Antibody Fv design against a Niallia FxLYD domain-containing protein

A tyrosine on one of the target's strands stands out at this site, offering both an aromatic ring and a hydroxyl. The target is an FxLYD domain-containing protein from Niallia.

Target sequence: MWNSVTNDTSVATVATNTPKTSKGTLVLEDTNCKSDGEYTYMTGFVKNIDDYSHSFIELKGVLKDSQGNVLNTETTYAVGSEQLQPNERKDYEIMMQTVEGSSDCSYSISNFD

Starting Fv: VH: EVQLEQSGAELMKPGASVKISCKATGYIFTYYNLEWIKQRPGHSLEWIGEIDPDDGEEYYNEKVKGKVTFTADASSNTAYMQLSSLTSEDSAVYYCARGSASGRYWGQGTTLTVSS VL: DIELTQSPATLSVTPGDSVSLSCRASQSVRNYLHWYQQKSHESPRLLIKYTKYLSSGIPSRFSGSGSGTDFTLSINSVETEDFGVYFCQQAKQGAKTFGGGTKLDIK

The two are predicted to dock like this:
């Protein structure tokens, strides 16, 4: 897996067009991370490649420093009580307050039903 | 038939270290984060943190920084919590649980007693 | 850390009464609030997830409501098996803190 980094002095950008993570049969697509200086945004789509629908698809956004220390975390839902059907995908956005000293942002599927 | 089975009760002296285990069965271990929760006698539940067994990422309550270390062994479907430099404040029941949103599966608890 | 304040600390009722338990957050947790029941010598049990969604196998006499900072667990017509301690938990940000609990006792 190749890593790409956009050289922004406040936020590391996760490579787009490379699926970064999965949890079970849920995958993230078209992932991106950027900061406007006040807020950091982690965006993309969650796709259900399972034969079953899933709900309450939870994402954890994480801001880290250059040494990999976790500076803050935030939870959001790509999908709430509604069902994400097989082969459907849903856009998501994790919005976190930018933390001074952060140089990496990551996010993953942290839970699903 | 999801089960989280924890290691047995521990009696320890101040200053020692202890490692508590949580073995998961009935589901794919790497699909869900595993959380650790502390409960002192007569006190509420205290979230210690969680580990993602898929990539090994660890998330701790700031209050336990330097006290606790999580690990997970996917080959044995077992998560571990190590507590160091034990004091009487560490005497509690410790639970593992599967994910906060799907925390309907809890281990049976491990009682730790730290006495001089 | 986001603090959760539960009230009352203890609530004594007769079976058949209807009750409401309060949980207040120090800052908004949106709907990321869960409720647990713990009986003596047992592990906690998830009752309600995300403010209002009943966990599998939980009787419909339990319900949850609220948003932001103020949340309520309601039990319609309390039964003898409902006595125990109830905890709220936020899962929005940082450490996933619990409230201090409300003990539901028989009167």

All structures and binding outcomes here are computational estimates, with nothing measured. Numbering is sequential along each chain. Antibody residues and swaps are labelled VH or VL, and unlabelled residues are the target's. Each round modifies the template, the best design so far.

1. VH p.Tyr31His and p.Tyr32Arg replace rings lying against Phe112. VL p.Tyr32His and p.Tyr50Phe alter contacts with that strand tyrosine, Tyr77. The variant ranks worse. VH His31 and Arg32 still reach Phe112, but VL His32 only grazes Thr75 and Thr76 and leaves Tyr77, a plausible cost.

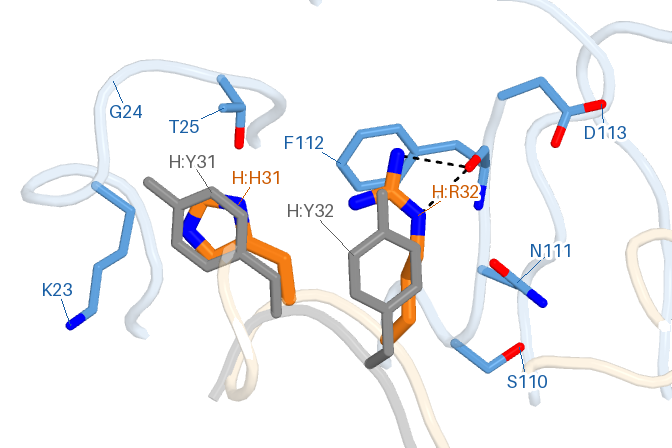
VH p.Tyr31His and p.Tyr32Arg near Phe112, with old side chains gray, new ones orange and target residues blue. These views use one predicted model apiece and draw its polar contacts as dashes; the text goes by what most predictions agree on, which may be fewer bonds.

2. VH p.Tyr31Glu removes a ring from Gly24 and Phe112, while VL p.Arg30Lys and p.Asn31Asp change residues that brush Thr76 and Tyr77, respectively. Predicted affinity rises, and this becomes the template. VL Asp31 hydrogen-bonds to Tyr77, whose hydroxyl probably suits a carboxylate, and VH Glu31 rests against Lys23 and Phe112.

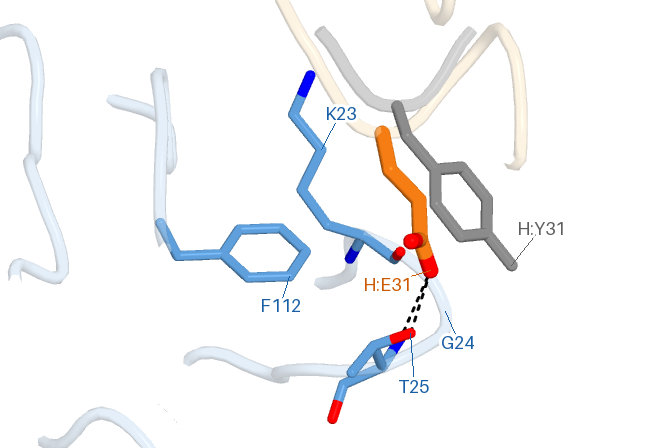
VH p.Tyr31Glu beside Lys23, Gly24 and Phe112.

3. Four VL swaps come together: p.Asp31Tyr at Tyr77, p.Lys49Met and p.Tyr53Met at Phe56, and p.Lys92Glu at Glu74. The old lysines form salt bridges to Asp113 and Glu74, respectively. Predicted affinity falls steeply. No reliable binding mode emerges, perhaps because those bridges are forfeited and an acid would face Glu74.

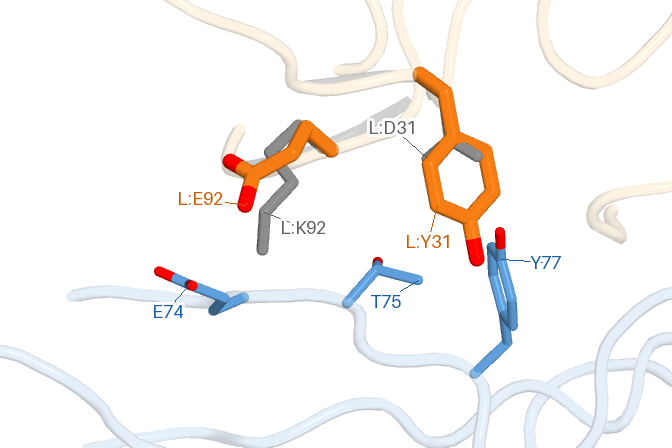
VL p.Lys92Glu and p.Asp31Tyr overlaid on the template's pose, near Glu74 and Tyr77.

4. VL p.Tyr32Ile replaces a ring spanning Thr75 to Tyr77, and VL p.Ala91Gly trims a residue backbone-bonded to Thr75. VH p.Ser102Ala, barely reaching Asn111, and VL p.Ser55Glu, without steady contact, accompany them. The design ranks better and is carried forward. VL Ile32 packs against Thr75 and Tyr77 without the old hydrogen bond to Tyr77's backbone. The contacts do not explain the gain.

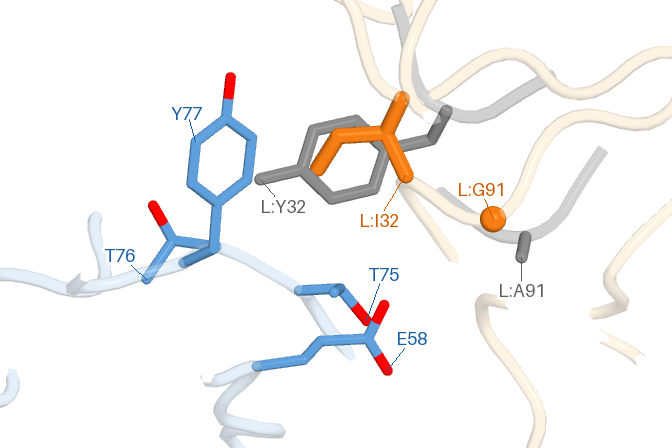
VL p.Tyr32Ile and p.Ala91Gly beside Thr75 and Tyr77.

5. VH p.Glu31Arg reverses a charge beside Phe112. VL p.Tyr50Met replaces a ring that touches Phe56 and Tyr77 and hydrogen-bonds to Glu58. Predicted affinity decreases. VH Arg31 finds Lys23's backbone and VL Met50 keeps the packing, but the Glu58 bond and VL Asp31's hold on Tyr77 disappear, likely weakening this patch.

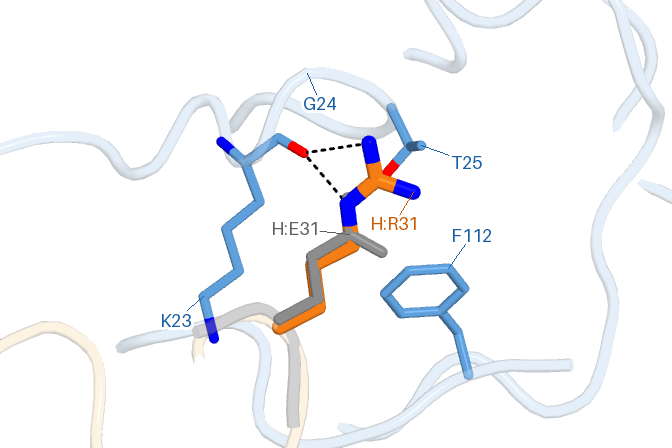
VH p.Glu31Arg near Lys23 and Phe112.

6. VH p.Asp54Gln and p.Ala101Ser change residues that skim Lys20 and Lys23, and Glu58 and Asn111, respectively. Predicted affinity increases, so both swaps enter the template. VH Gln54 reaches Ser22's backbone, VH Ser101 bonds to Glu58 through backbone and hydroxyl, and VH Glu57 gains a salt bridge to Lys20. Well-placed donors seem to pay off.

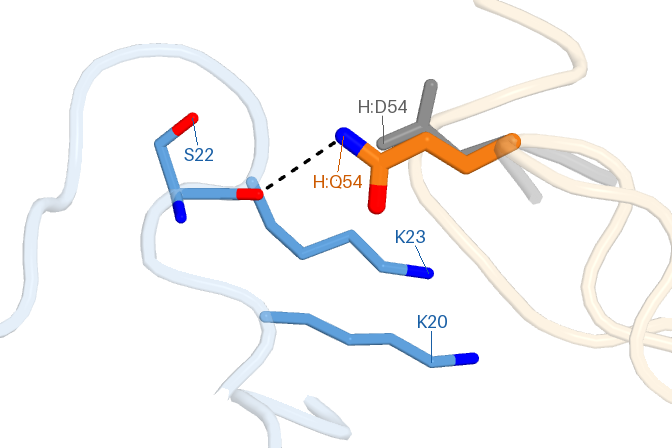
VH p.Asp54Gln beside Lys20, Ser22 and Lys23.

7. VH p.Tyr59Phe takes the hydroxyl off a ring lying on Lys60, Val62 and Val70, and VH p.Ser100Phe enlarges a residue touching Asn111. The pair ranks far worse. VH Phe59 keeps its partners, whereas VH Phe100 makes only glancing contacts, suggesting that a ring fits poorly in this part of CDR-H3.

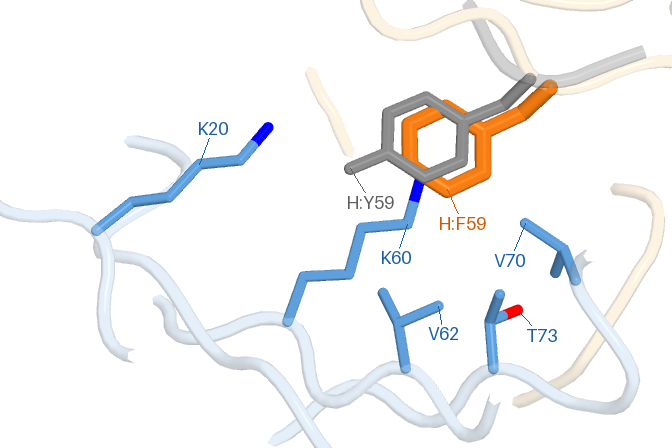
VH p.Tyr59Phe against Lys60, Val62 and Val70.

8. VH p.Glu31Ala and p.Tyr32Leu alter residues packed on Phe112, the tyrosine also bonding to its backbone. VL p.Tyr50Phe deletes the hydroxyl serving Glu58. Predicted affinity falls sharply. The complex cannot be placed with confidence, possibly because both tyrosine hydrogen bonds go at once.

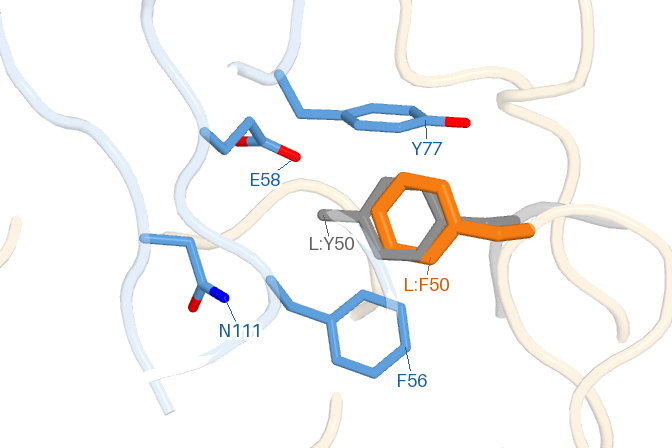
VL p.Tyr50Phe overlaid on the template's pose, near Phe56, Glu58 and Tyr77.

9. VH p.Glu31Asp and p.Tyr32Asp put short acids in place of the same Phe112 contacts. The result ranks worse. VH Asp31 still meets Phe112, but VH Asp32 loses both packing and hydrogen bond, probably for lack of reach and nonpolar surface.

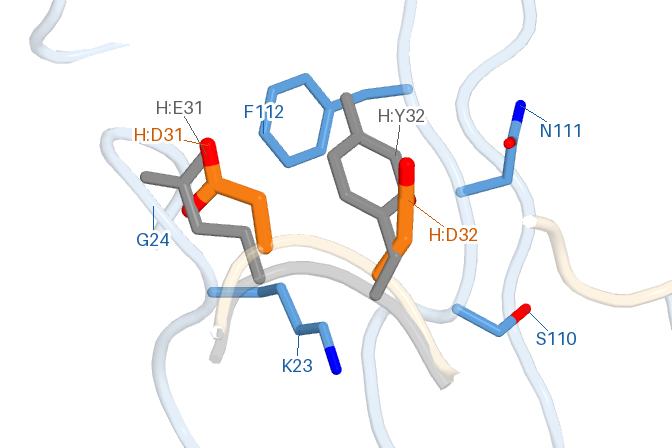
VH p.Glu31Asp and p.Tyr32Asp near Asn111 and Phe112.

10. VH p.Tyr32Trp and p.Ser101Arg enlarge the partners of Phe112 and Glu58. VL p.Ile32Leu reshapes a contact with Thr75 and Tyr77, and VL p.Gly94Val changes a residue backbone-bonded to Thr73. A large decrease in predicted affinity follows. VH Arg101 pairs with Glu58, but VH Trp32 lacks the bond to Phe112, VL Leu32 scarcely meets Tyr77 and VL Val94 leaves Thr73. These losses likely outweigh the salt bridge.

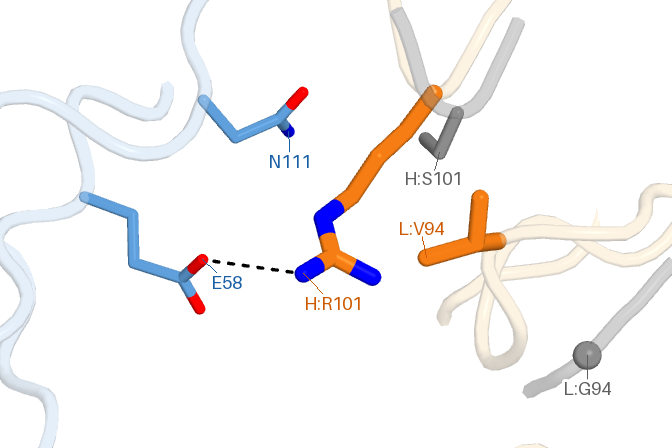
VH p.Ser101Arg and VL p.Gly94Val, with the template laid onto the new pose and Glu58 and Asn111 shown.

11. VH p.Ala102Trp enlarges a residue with no steady contact. VL p.Lys92Arg changes the partner of Glu74 and Thr75, and VL p.Gly94Leu that of Thr73. Predicted affinity rises, giving a new template. VH Trp102 packs against Asn111 and bonds to it through its own backbone. VL Arg92 keeps the salt bridge while packing on Glu74, and VL Leu94 covers Thr73. The added buried surface probably helps.

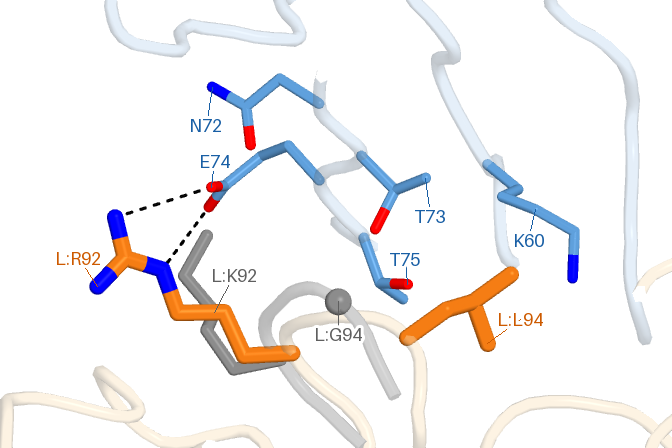
VL p.Lys92Arg and p.Gly94Leu along Thr73, Glu74 and Thr75.

12. VH p.Asp55Leu removes an acid paired with Lys20, VH p.Ser101Ala a hydroxyl bonded to Glu58, and VL p.Leu94Gly the side chain on Thr73. This combination ranks far worse. Backbone bonds to Glu58 and Thr73 survive, but Lys20 loses its salt bridges from VH positions 55 and 57, and VH Leu55's packing seems a poor substitute.

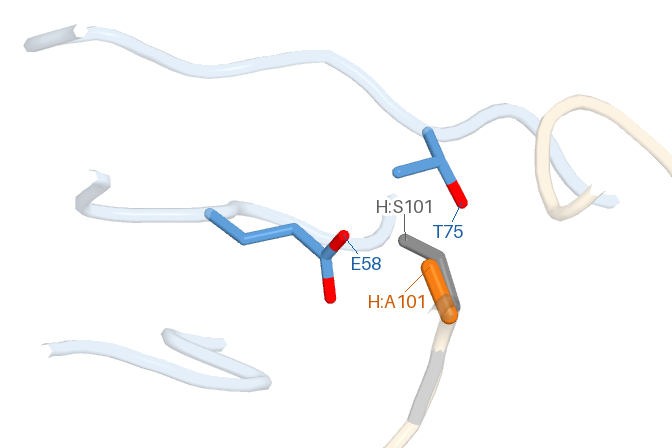
VH p.Ser101Ala near Glu58 and Thr75.

13. VH p.Tyr32Trp at Phe112 joins VL p.Ile32Phe at Thr75 and Tyr77, and VL p.Tyr50Lys at Phe56, Tyr77 and Glu58. Predicted affinity decreases. Packing persists, and VH Trp32 bonds to Phe112 this time. However, VL Lys50 does not engage Glu58 and VL Asp31 releases Tyr77, losses shared with round 5 that may explain both results.

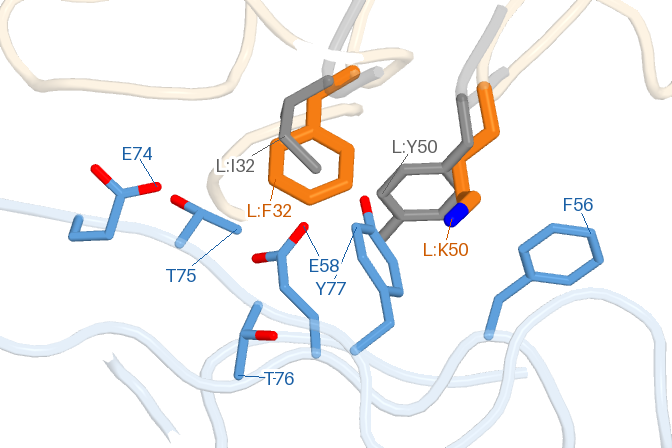
VL p.Ile32Phe and p.Tyr50Lys around Phe56, Glu58 and Tyr77.

14. VH p.Glu50Gln and p.Arg104Tyr neutralize the salt-bridge partners of Lys60 and Asp113. VH p.Tyr59Ile replaces the ring on Val62 and Val70, and VH p.Gly99Gln adds a side chain near Asn111. Predicted affinity falls heavily. No dependable pose remains, and the missing charge pairs are plausible causes.

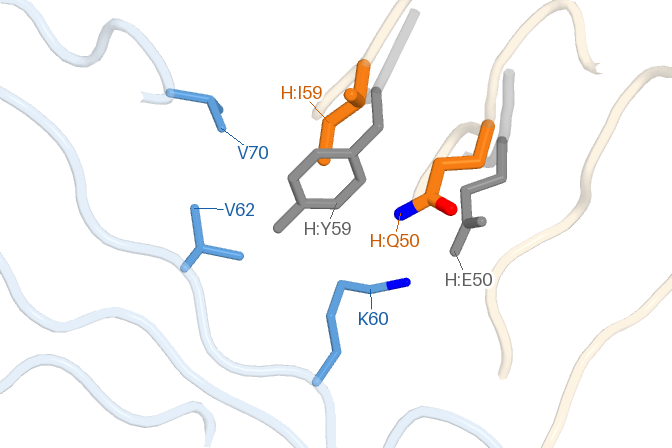
VH p.Tyr59Ile and p.Glu50Gln overlaid on the template's pose, near Lys60, Val62 and Val70.

15. VH p.Ser101Ala again removes the hydroxyl at Glu58, while VL p.Lys49Pro and p.Tyr53Phe alter residues resting on Phe56. The variant ranks far worse. VL Phe53 retains its packing, but VL Pro49 loses contact and may distort the framework leading into CDR-L2. VH Ala101 holds only the backbone bond to Glu58, with some packing.

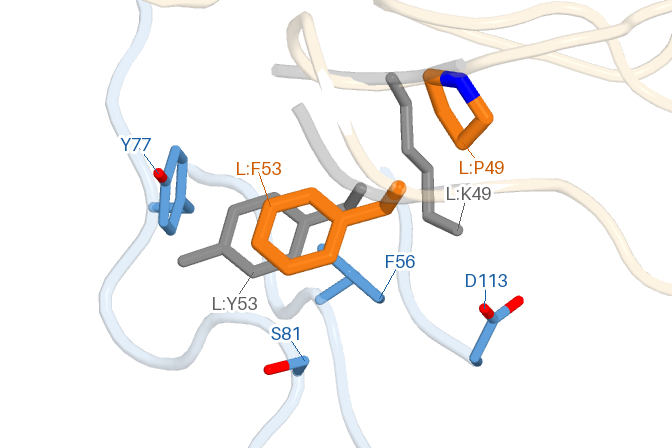
VL p.Tyr53Phe and p.Lys49Pro near Phe56 and Ser81.

16. VH p.Leu34Ile and p.Gly103Leu change positions without steady target contact. Predicted affinity is essentially unchanged, and the template stays. Neither new residue engages the target, and nearby gains and losses appear to cancel.

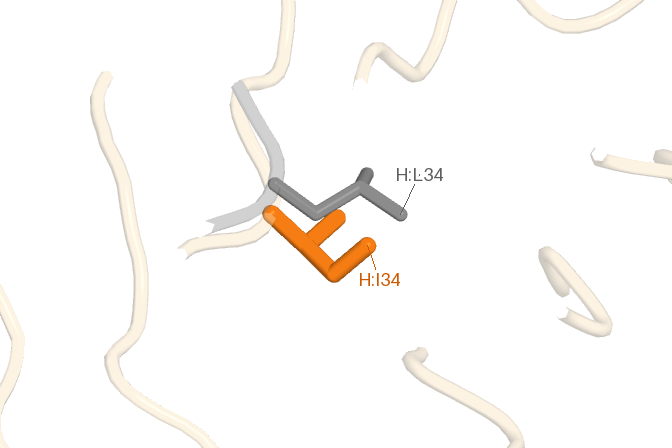
VH p.Leu34Ile, with no target residue close enough to draw.

17. VH p.Glu57Gln neutralizes the partner of Lys20 and Lys64, and VH p.Gly99Gln adds bulk near Asn111. VH p.Ser100Phe replaces a contact with Lys60 and Ser110, and VL p.Lys49Asn one with Phe56. Predicted affinity decreases greatly. VH Gln57 keeps only a hydrogen bond to Lys64, and VL Asn49 loses contact. VH Phe100 reaches Phe112 and Asp113, but VH Ser101 leaves Glu58, suggesting that bulk displaces the loop.

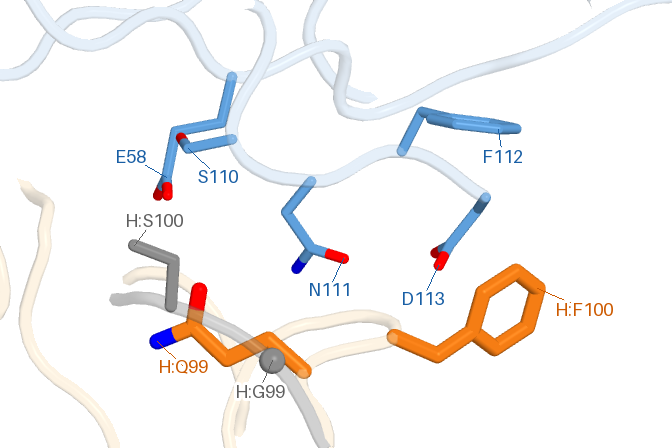
VH p.Ser100Phe and p.Gly99Gln, with the template laid onto the new pose, near Glu58, Asn111 and Phe112.

The best design comes from round 11 and accumulates the swaps of rounds 2, 4, 6 and 11. It ranks far better than the start, with a confidently predicted interface.

Final Fv: VH: EVQLEQSGAELMKPGASVKISCKATGYIFTEYNLEWIKQRPGHSLEWIGEIDPQDGEEYYNEKVKGKVTFTADASSNTAYMQLSSLTSEDSAVYYCARGSSWGRYWGQGTTLTVSS VL: DIELTQSPATLSVTPGDSVSLSCRASQSVKDILHWYQQKSHESPRLLIKYTKYLESGIPSRFSGSGSGTDFTLSINSVETEDFGVYFCQQGRQLAKTFGGGTKLDIK

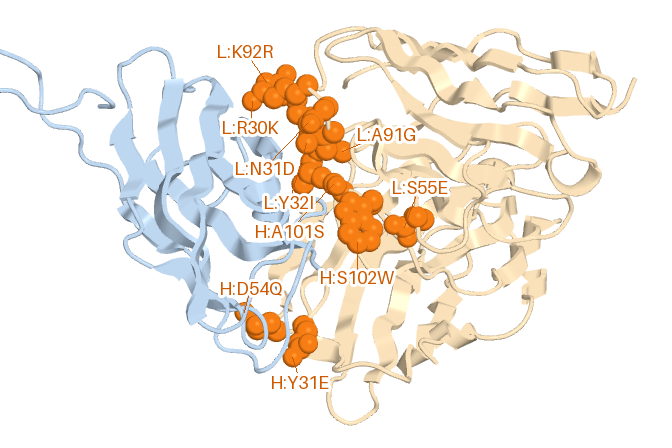
The final complex, with the target pale blue, the Fv pale orange and side chains differing from the start as orange spheres.

Because swaps always come in groups, preferences at single positions are inferences. The predictions favor acids at VH 50, 52, 55 and 57 facing the target's lysines (Lys20, Lys23, Lys60 and Lys64), and arginines at VL 92 and VH 104 facing Glu74 and Asp113. They favor tyrosines at VH 32 on Phe112, VH 59 on Val62 and Val70, and VL 50 and 53 on Phe56, with VL Lys49 alongside.

Glu58 appears to suit the hydroxyls of VH Ser101 and VL Tyr50, while Tyr77 suits VL Asp31 and Ile32. Backbone bonds to Thr73 and Thr75, and packing by VL Leu94 and VH Trp102, complete the modelled interface. The predictions disfavor breaking charge pairs, removing the hydroxyls around Glu58, replacing VH Tyr32 and crowding VH 99 to 101 with large side chains.